# Substitutions in a minibinder against a DUF6879 protein

The target is a DUF6879 domain-containing protein from Streptomycetaceae.

Target sequence: MLGGEEFGRLFDTFERTAFRLETLAVYDVQEEQEEIRRFLAGEDMGPEWDDNPWVRSMTDRGKHVSRVHVLRSPLTDYLRYELSAYPGNSRAGEVIGIVDLSEQQVAGLPDHDFWLFDDRDVYRMHYTQGGRFTGAEPLPHDKVAEYRGYRDLALRHAVPFAAYWERHR

Starting binder sequence: MSEEERRRRDEELLERLVAALAAGDREAYEILLEIFRTSPDVTFGDIRDAFRRAREEAGLSSQQIFGLTRGGFRPFPELLFLFS

Folding the sequences together gives this model.
Amino acid sequence: MLGGEEFGRLFDTFERTAFRLETLAVYDVQEEQEEIRRFLAGEDMGPEWDDNPWVRSMTDRGKHVSRVHVLRSPLTDYLRYELSAYPGNSRAGEVIGIVDLSEQQVAGLPDHDFWLFDDRDVYRMHYTQGGRFTGAEPLPHDKVAEYRGYRDLALRHAVPFAAYWERHR
Amino acid sequence: MSEEERRRRDEELLERLVAALAAGDREAYEILLEIFRTSPDVTFGDIRDAFRRAREEAGLSSQQIFGLTRGGFRPFPELLFLFS
């Protein structure tokens, strides 16, 4: 089980690709609380909101960063906050897809988050019931084919974020 | 630029980042952008270490570092521990 520091180092060391399946309705992140308050109050979030330099640093180096966010509409306040930042991530080069389970049924998706690095290294992400990150579990190599299947299934059904957002913002 | 010159510049940028963060200066964001643009050998771990140093030196919270350095960093909740 990797803590946040050790897991974060994987973003320095992966060679070509990083894929995330994102599945929770809320993530309990203390650092986000003031941003969430400002967003919900209708405040101007500033030019930094339209950018993601961390993502851009990876994609400028030729790495591919992608995610599929599995969610249910109607969008909650938290999801509206989270998705409102995705245009900046996309401009920075992250490829983002949405699977809205209120709009389609997709059998066989897992009910948990994972990262798949370089099409070969899988980490199951663990959270408290309230959505606070508790660790990343490296999965044994014989699980990789299964998780590649989950990624491919998610990508097959995902709507591009820009099209989704135009309908739901 | 030689490898040694690049390493020295990168170290100077990281020291400037720590100083700006410790001062509560929004220039920290511009320094971080310069690191991302010009310093491919600076790791995520190096940046986290700079954030930690500034927190310890100036008694800052992770939320204050977050506010000084990343208005648009989303959506890797797992990586936000690096601000601690």
């Amino acid at each position: 089980m990797l803590g946040g520091e050790e897991f974060g180092r994987l973003f320095d060391t992966f060679e070509r690709t990083a894929f995330r399946l994102e599945t929770l309705a809320v993530y309990d992140v203390q650092e986000e609380q003031e941003e969430i308050r400002r967003f919900l109050a209708g405040e101007d979030m500033g030019p930094e909101w339209d950018d993601n330099p961390w993502v851009r640093s990876m994609t400028d180096r030729g790495k591919h960063v992608s995610r599929v966010h599995v969610l249910r509409s109607p969008l909650t306040d938290y999801l509206r906050y989270e998705l409102s930042a995705y245009p900046g991530n996309s401009r920075a080069g992250e490829v983002i897809g949405i699977v809205d389970l209120s709009e389609q049924q997709v059998a066989g998706l897992p009910d948990h988050d994972f990262w798949l690095f370089d099409d070969r290294d899988v980490y199951r992400m663990h959270y408290t019931q309230g959505g606070r990150f508790t660790g990343a579990e490296p999965l044994p190599h014989d699980k990789v084919a299964e998780y590649r299947g989950y990624r491919d299934l998610a990508l097959r059904h995902a709507v591009p974020f820009a099209a989704y957002w135009e309908r739901h913002r | 630029m030689s490898e040694e010159e690049r390493r020295r510049r990168d170290e100077e940028l990281l020291e400037r980042l720590v100083a700006a963060l410790a001062a509560g200066d929004r220039e920290a964001y511009e320094i971080l952008l310069e690191i991302f643009r010009t310093s491919p050998d600076v790791t995520f771990g190096d940046i986290r270490d700079a954030f930690r140093r500034a927190r310890e030196e100036a008694g800052l919270s992770s939320q204050q570092i977050f506010g000084l350095t990343r208005g648009g960093f989303r959506p890797f909740p797992e990586l936000l521990f690096l601000f601690s």

Every structure and change in binding described here is a computational prediction, not an experimental observation.

## Tryptophan in place of Pro77

Pro77, in a binder loop, rests against the target's Tyr27. What happens with tryptophan in its place?

Result: The variant underperforms the starting design in silico, so proline stays. Tryptophan finds no steady partner, and the binder's Phe44, Leu80 and Phe81 lose contacts with the target's Trp54, Val29 and Gly4, respectively. Proline's small, rigid ring may hold the loop in a shape that fits.

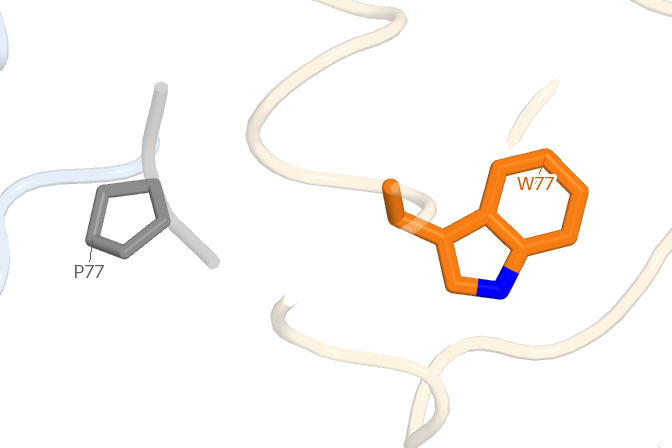
Tryptophan (orange) in place of Pro77 (gray), with the old binder laid onto the new pose; target residues, blue in other close-ups, are too distant to be drawn. Throughout, dashed lines are the polar contacts of just the one model drawn; the discussion ignores those that don't recur across predictions.

## Histidine in place of Ser39

The binder's Ser39 lies in a loop and only grazes the target's Arg61. How does the larger histidine fare here?

Result: It underperforms in silico, and serine is kept. No reliable bound arrangement is predicted for this variant, so there are no contacts to explain the loss.

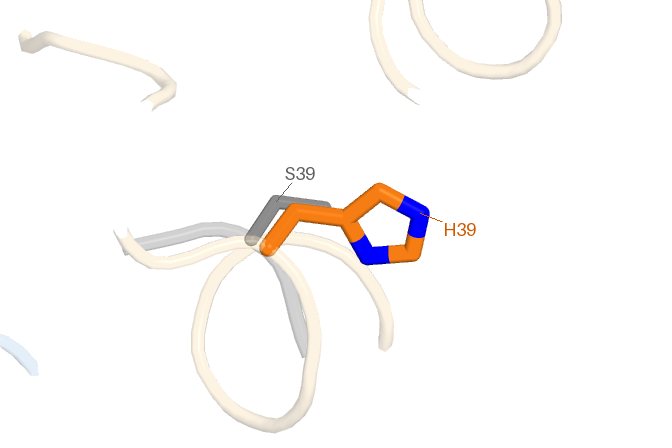
Histidine in place of Ser39, with no target residue near enough to be drawn.

## Histidine in place of Leu80

Leu80, a binder loop residue, lies against the target's Val29 and Glu32. What does histidine do between a hydrophobic neighbor and an acidic one?

Result: This variant outperforms the starting design in silico and becomes the best design so far. His80 keeps the contact with Val29 and gives up the one with Glu32. A polar ring may suit this acidic neighborhood better than leucine does, although no new bond accounts for the gain.

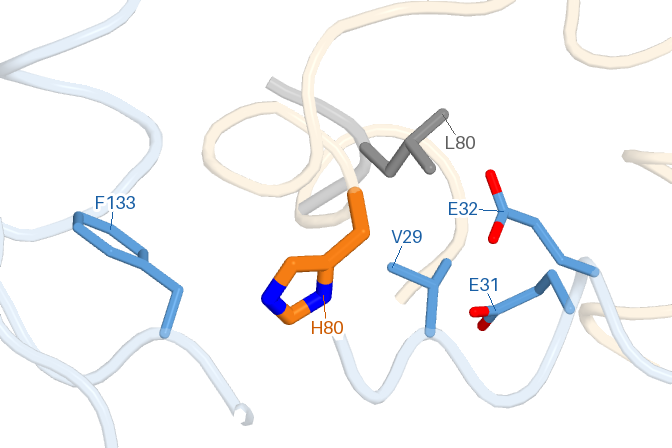
Histidine in place of Leu80, with the target's Val29, Glu31, Glu32 and Phe133.

## Proline in place of Arg48

Arg48, in the binder's third helix, forms a salt bridge with the target's Glu5. What follows when proline takes its place?

Result: The variant underperforms the best design so far by a wide margin in silico, and arginine stays. The binder can no longer be placed on the target with confidence. Losing the charge pair is a likely cause, and proline, which lacks a backbone amide hydrogen, may also disturb the helix.

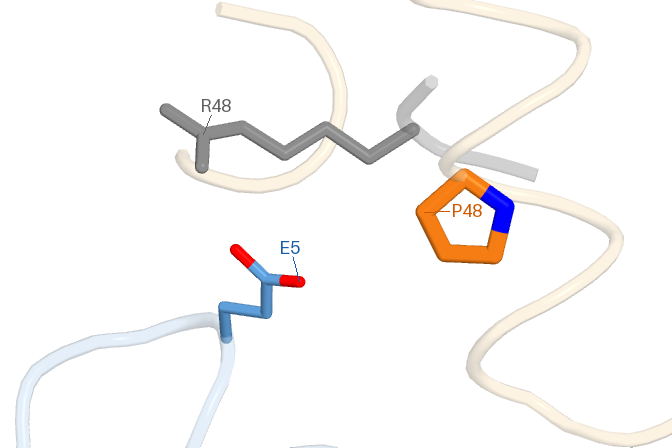
Proline in place of Arg48, with the target's Glu5.

## Leucine in place of Phe73

Phe73, in the binder's fourth helix, leans on the target's Trp54. How does leucine compare with the aromatic ring?

Result: The two are about level in silico, and phenylalanine is retained. Leu73 still touches Trp54, while some contacts elsewhere are gained and others lost. Hydrophobic contact seems to matter more here than the ring itself.

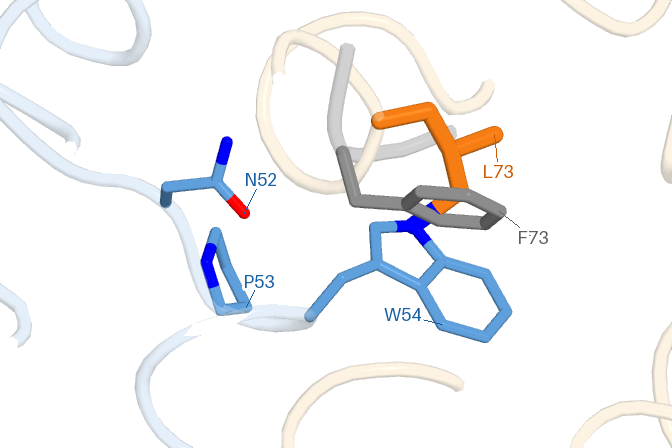
Leucine in place of Phe73, with the target's Asn52, Pro53 and Trp54.

## Leucine in place of Phe44

In the binder's third helix, Phe44 contacts the target's Gly8, Phe11 and Trp54, and its backbone hydrogen-bonds to the target's Asp12. What does the same exchange for leucine do here?

Result: Leucine outperforms phenylalanine in silico and is carried forward alongside His80. Leu44 keeps the backbone hydrogen bond and the Trp54 contact, and now lies against Asp12 instead of Gly8 and Phe11. The smaller hydrophobic side chain may fit more comfortably where the binder's backbone comes close to the target.

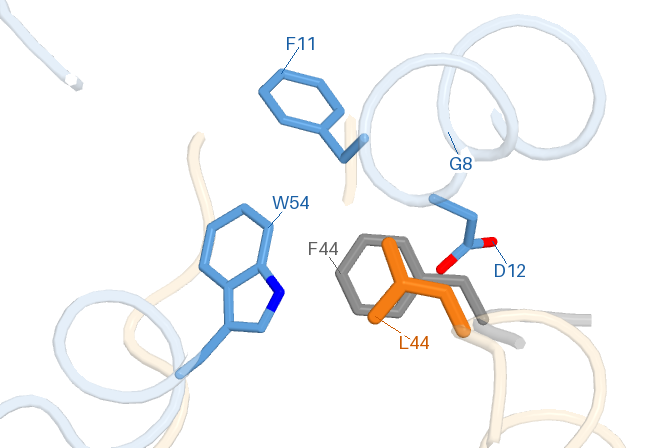
Leucine in place of Phe44, with the target's Gly8, Phe11, Asp12 and Trp54.

## Tyrosine in place of Leu44

The binder's Leu44 now touches the target's Asp12 and Trp54. How does tyrosine, a ring tipped with a hydroxyl, perform in that space?

Result: In silico it underperforms heavily, so leucine remains. Tyr44 preserves the backbone hydrogen bond to Asp12, but its side chain leaves Trp54 for the target's Glu5 and Gly8. The binder's Arg70 also ends up near the like-charged Arg38 of the target. Tyrosine is probably too long or too polar for the space beside Trp54.

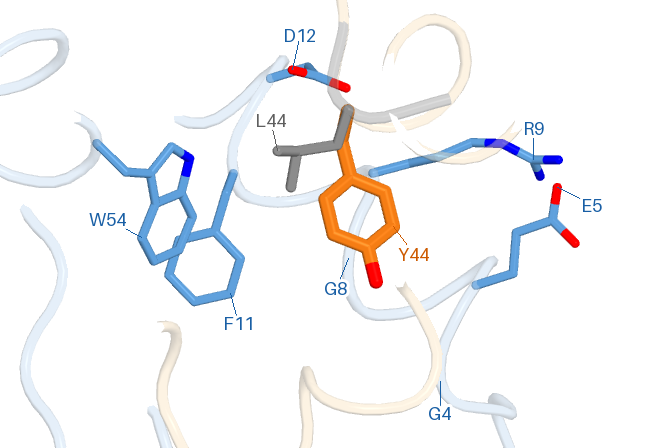
Tyrosine in place of Leu44, with target residues including Glu5, Gly8, Asp12 and Trp54.

## Leucine in place of Glu78

Glu78, in a binder loop, sits among the target's Phe7, Met125 and Phe133. It makes a salt bridge to the target's Arg20 and a hydrogen bond to its Tyr127, while lying near its negatively charged Asp113. What does uncharged leucine do in this mixed setting?

Result: The variant underperforms sharply in silico and is set aside. Leu78 leaves all those partners for the target's Trp54, and the binder's Phe76 loses its contacts with the target's Trp54, Arg67 and Trp115. Despite the hydrophobic surroundings, polar bonds appear to be what seats this loop.

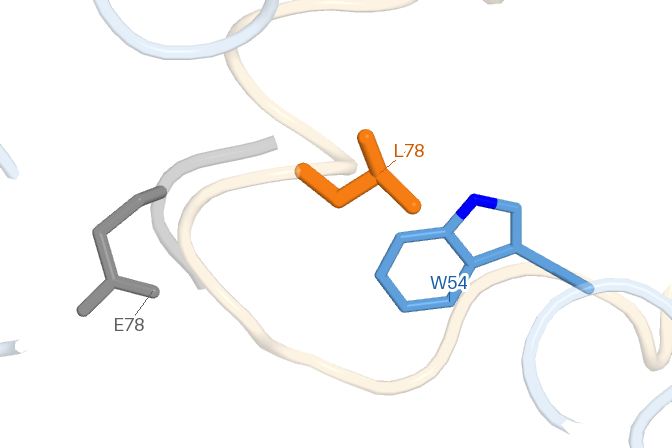
Leucine in place of Glu78, with the target's Trp54 and the old binder laid onto the new pose.

## Lysine in place of Glu78

The binder's Glu78 has target charges of both signs nearby, its partner Arg20 and the acidic Asp113. What happens when lysine reverses its charge?

Result: Lysine underperforms glutamate by a large margin in silico and is not kept. Lys78 pairs with the target's Glu82 and lies against its Tyr27 and Val29, while the binder's Pro77 loses touch with Tyr27. Arg20 probably repels the lysine, and a salt bridge made elsewhere does not appear to replace the original one.

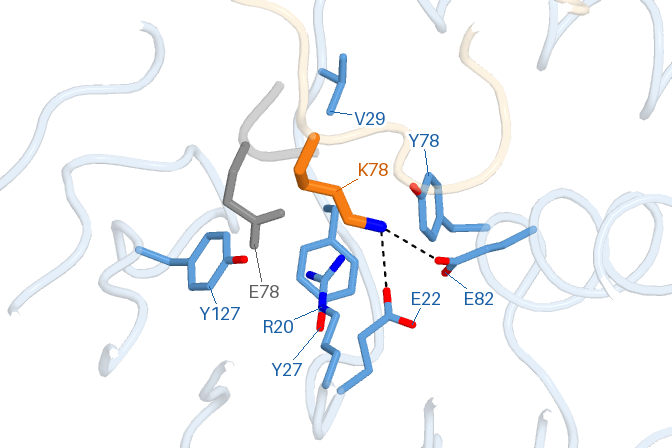
Lysine in place of Glu78, with target residues including Arg20, Tyr27, Val29 and Glu82.

## Arginine in place of Phe81

The binder's loop residue Phe81 covers Gly4, Glu5 and Gly8 on a target helix. How does positively charged arginine fare on this patch?

Result: It greatly underperforms in silico, and phenylalanine stays. The prediction yields no dependable placement of the binder. Glycines leave a flat stretch of helix that a ring can cover, and a flexible, charged chain probably covers it poorly, even with Glu5 nearby.

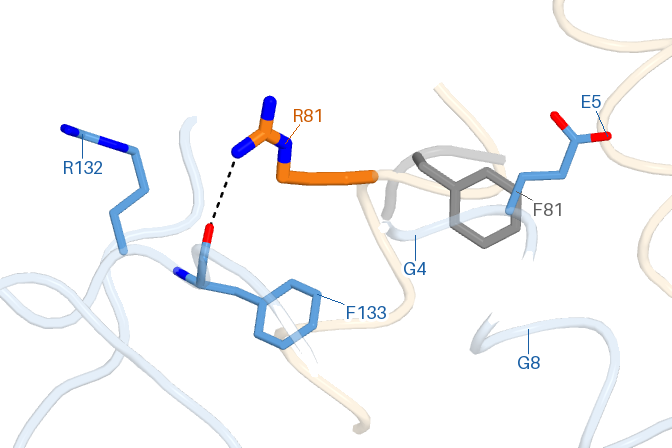
Arginine in place of Phe81, with the target's Gly4, Glu5, Gly8, Arg132 and Phe133.

## Leucine in place of Arg48

The binder's Arg48 both rests on the target's Glu5 and pairs with its charge. What does leucine, uncharged and well suited to helices, do in its place?

Result: This variant underperforms badly in silico, so arginine is kept. Its position on the target is uncertain. Since leucine and proline both fare poorly here, the missing salt bridge is a likelier shared cause than helix disruption.

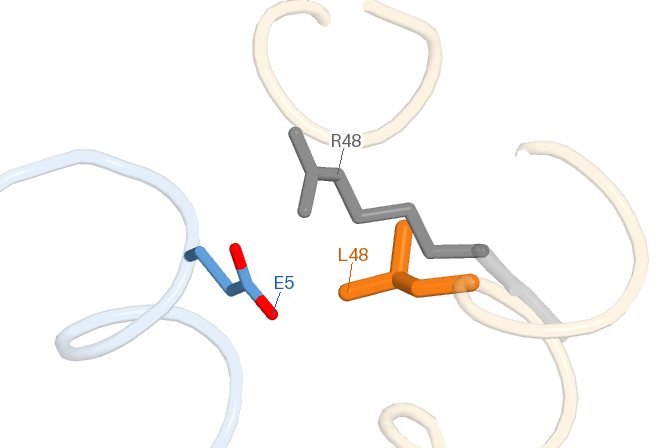
Leucine in place of Arg48, with the target's Glu5.

## Tryptophan in place of Phe81

The binder's Phe81 lies across the target's Gly4, Glu5 and Gly8. What changes with the larger ring system of tryptophan?

Result: The variant roughly matches the best design so far in silico and is not adopted. Trp81 covers the same residues and adds a hydrogen bond to the backbone of Gly4, with no clear net benefit. A flat aromatic face seems to be the main requirement.

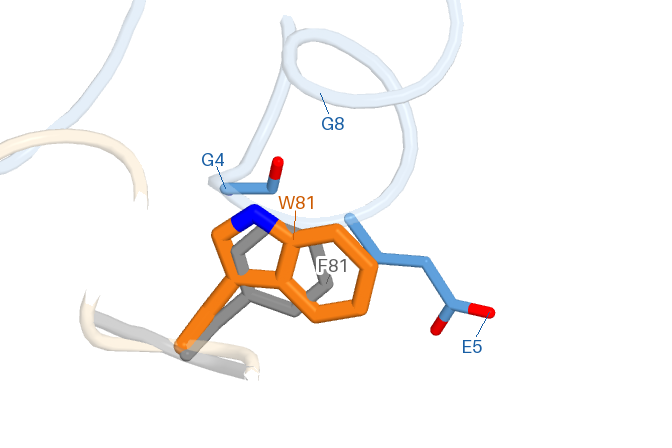
Tryptophan in place of Phe81, with the target's Gly4, Glu5 and Gly8.

## Arginine in place of Leu33

Leu33, in the binder's second helix, touches the target's Pro53. What is the effect of exchanging it for arginine?

Result: The variant outperforms the best design so far in silico, and Arg33 joins Leu44 and His80. Arginine keeps the Pro53 contact and adds a salt bridge with the target's Asp51. Its hydrocarbon stem probably does leucine's job while its charged tip reaches a partner that leucine could not use.

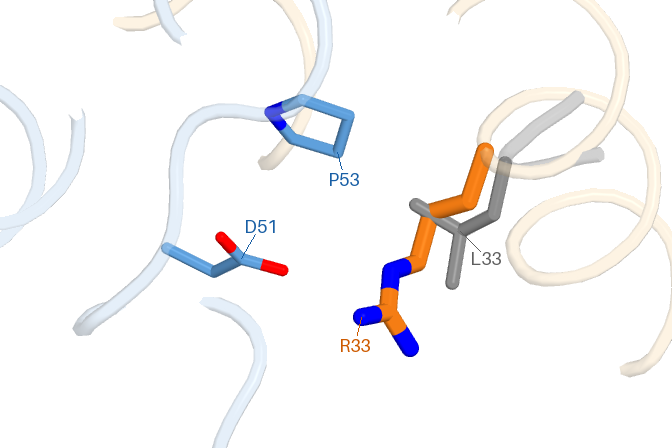
Arginine in place of Leu33, with the target's Asp51 and Pro53.

## Tyrosine in place of Glu78

The binder's Glu78 bonds with the target's Arg20 and Tyr127 beside the rings of its Phe7 and Phe133. How does tyrosine, neutral but aromatic and able to hydrogen-bond, compare?

Result: It underperforms severely in silico, leaving glutamate in place. The binder shifts on the target, Tyr78 settles against the target's Trp54, and the binder's Phe76 and Leu79 lose the target's Arg67 and Phe11, respectively. A hydroxyl on a bulky ring apparently cannot stand in for a negative charge.

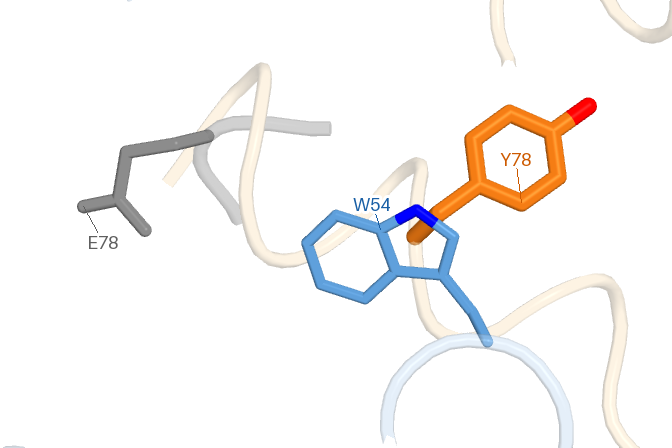
Tyrosine in place of Glu78, with the target's Trp54 and the old binder laid onto the new pose.

## Alanine in place of Phe66

Phe66, in the binder's fourth helix, spreads over the target's Glu31, Glu32 and Glu35. What happens when it is trimmed to alanine?

Result: Performance in silico is about unchanged, and phenylalanine is retained. Ala66 reaches only Glu31. A hydrophobic ring lying on acidic side chains may contribute little, however much surface it covers.

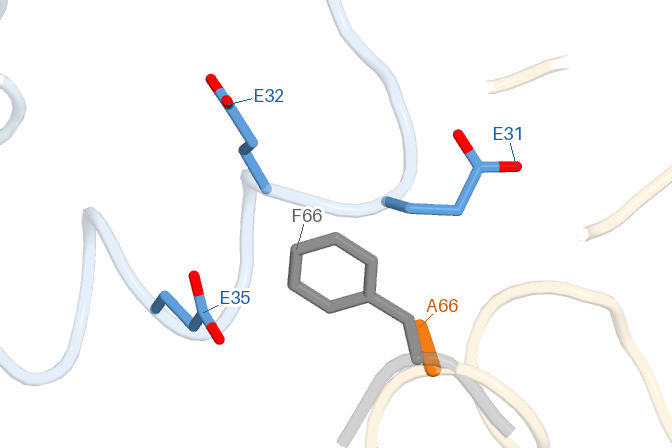
Alanine in place of Phe66, with the target's Glu31, Glu32 and Glu35.

## Aspartate in place of Glu78

The binder's Glu78 reaches the target's Arg20 and Tyr127 with its carboxylate. What does aspartate do, carrying the same group on a chain one carbon shorter?

Result: The two acids perform about equally in silico, and glutamate stays. Asp78 keeps the salt bridge to Arg20 and the contacts with the target's Met125 and Phe133, and hydrogen-bonds to the target's Trp115 instead of Tyr127. Set beside leucine, lysine and tyrosine, this suggests that negative charge matters more than exact reach.

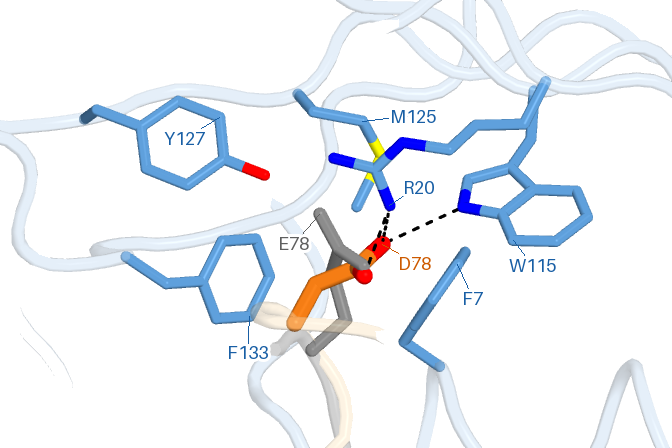
Aspartate in place of Glu78, with the target's Phe7, Arg20, Trp115, Met125, Tyr127 and Phe133.

## Asparagine in place of Phe73

The binder's Phe73 rests on the target's Trp54. How does the small, polar asparagine fare at this helix position?

Result: The variant underperforms by a wide margin in silico, so phenylalanine is kept. Asn73 leaves Trp54 for the target's Asp51 and Asn52, hydrogen-bonding to the backbone of Asp51, and the binder's Tyr29 loses the target's Pro53. Because leucine kept the Trp54 contact and held level, losing that hydrophobic contact is the likely cost.

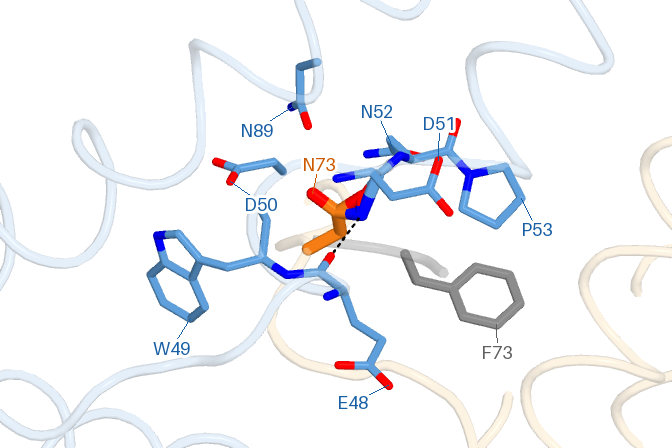
Asparagine in place of Phe73, with target residues including Asp51, Asn52 and Pro53, and the old binder laid onto the new pose.

## The design with Arg33, Leu44 and His80

The best design overall has arginine in place of Leu33, leucine in place of Phe44 and histidine in place of Leu80. It far outperforms the starting design in silico, and its interface is predicted with confidence.

Final binder sequence: MSEEERRRRDEELLERLVAALAAGDREAYEILREIFRTSPDVTLGDIRDAFRRAREEAGLSSQQIFGLTRGGFRPFPELHFLFS

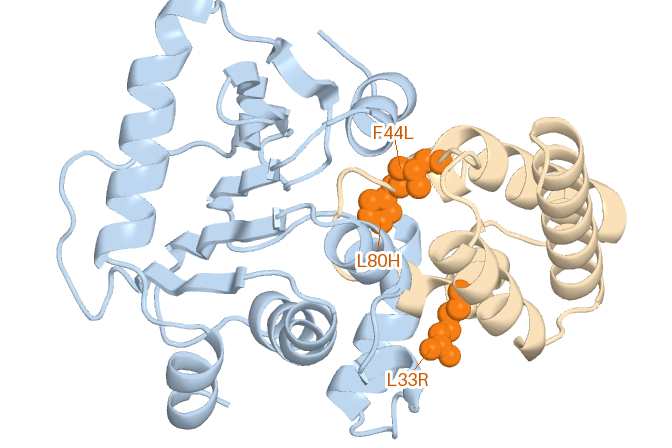
The whole final complex, with the target pale blue, the binder pale orange and the side chains that differ from the start as orange spheres.

## What this target wants from a binder

The predictions favor well-placed charge pairs: glutamate or aspartate at binder position 78 for the target's Arg20, arginine at 48 for its Glu5, and arginine at 33 for its Asp51. Around the target's Trp54 they favor hydrophobic side chains, with leucine at binder position 44 and phenylalanine or leucine at 73. The binder's loop does best with proline at 77, histidine at 80 and an aromatic ring at 81 over the target's Gly4 and Gly8. Binder position 66 tolerates the loss of its ring.

The substitutions to avoid, by these predictions, are those that remove the binder's acid at 78 or arginine at 48, along with histidine at 39, tyrosine at 44, asparagine at 73, tryptophan at 77 and arginine at 81. A new hydrogen bond or salt bridge does not by itself improve predicted binding, and the variants that gained one by abandoning their original partners did far worse.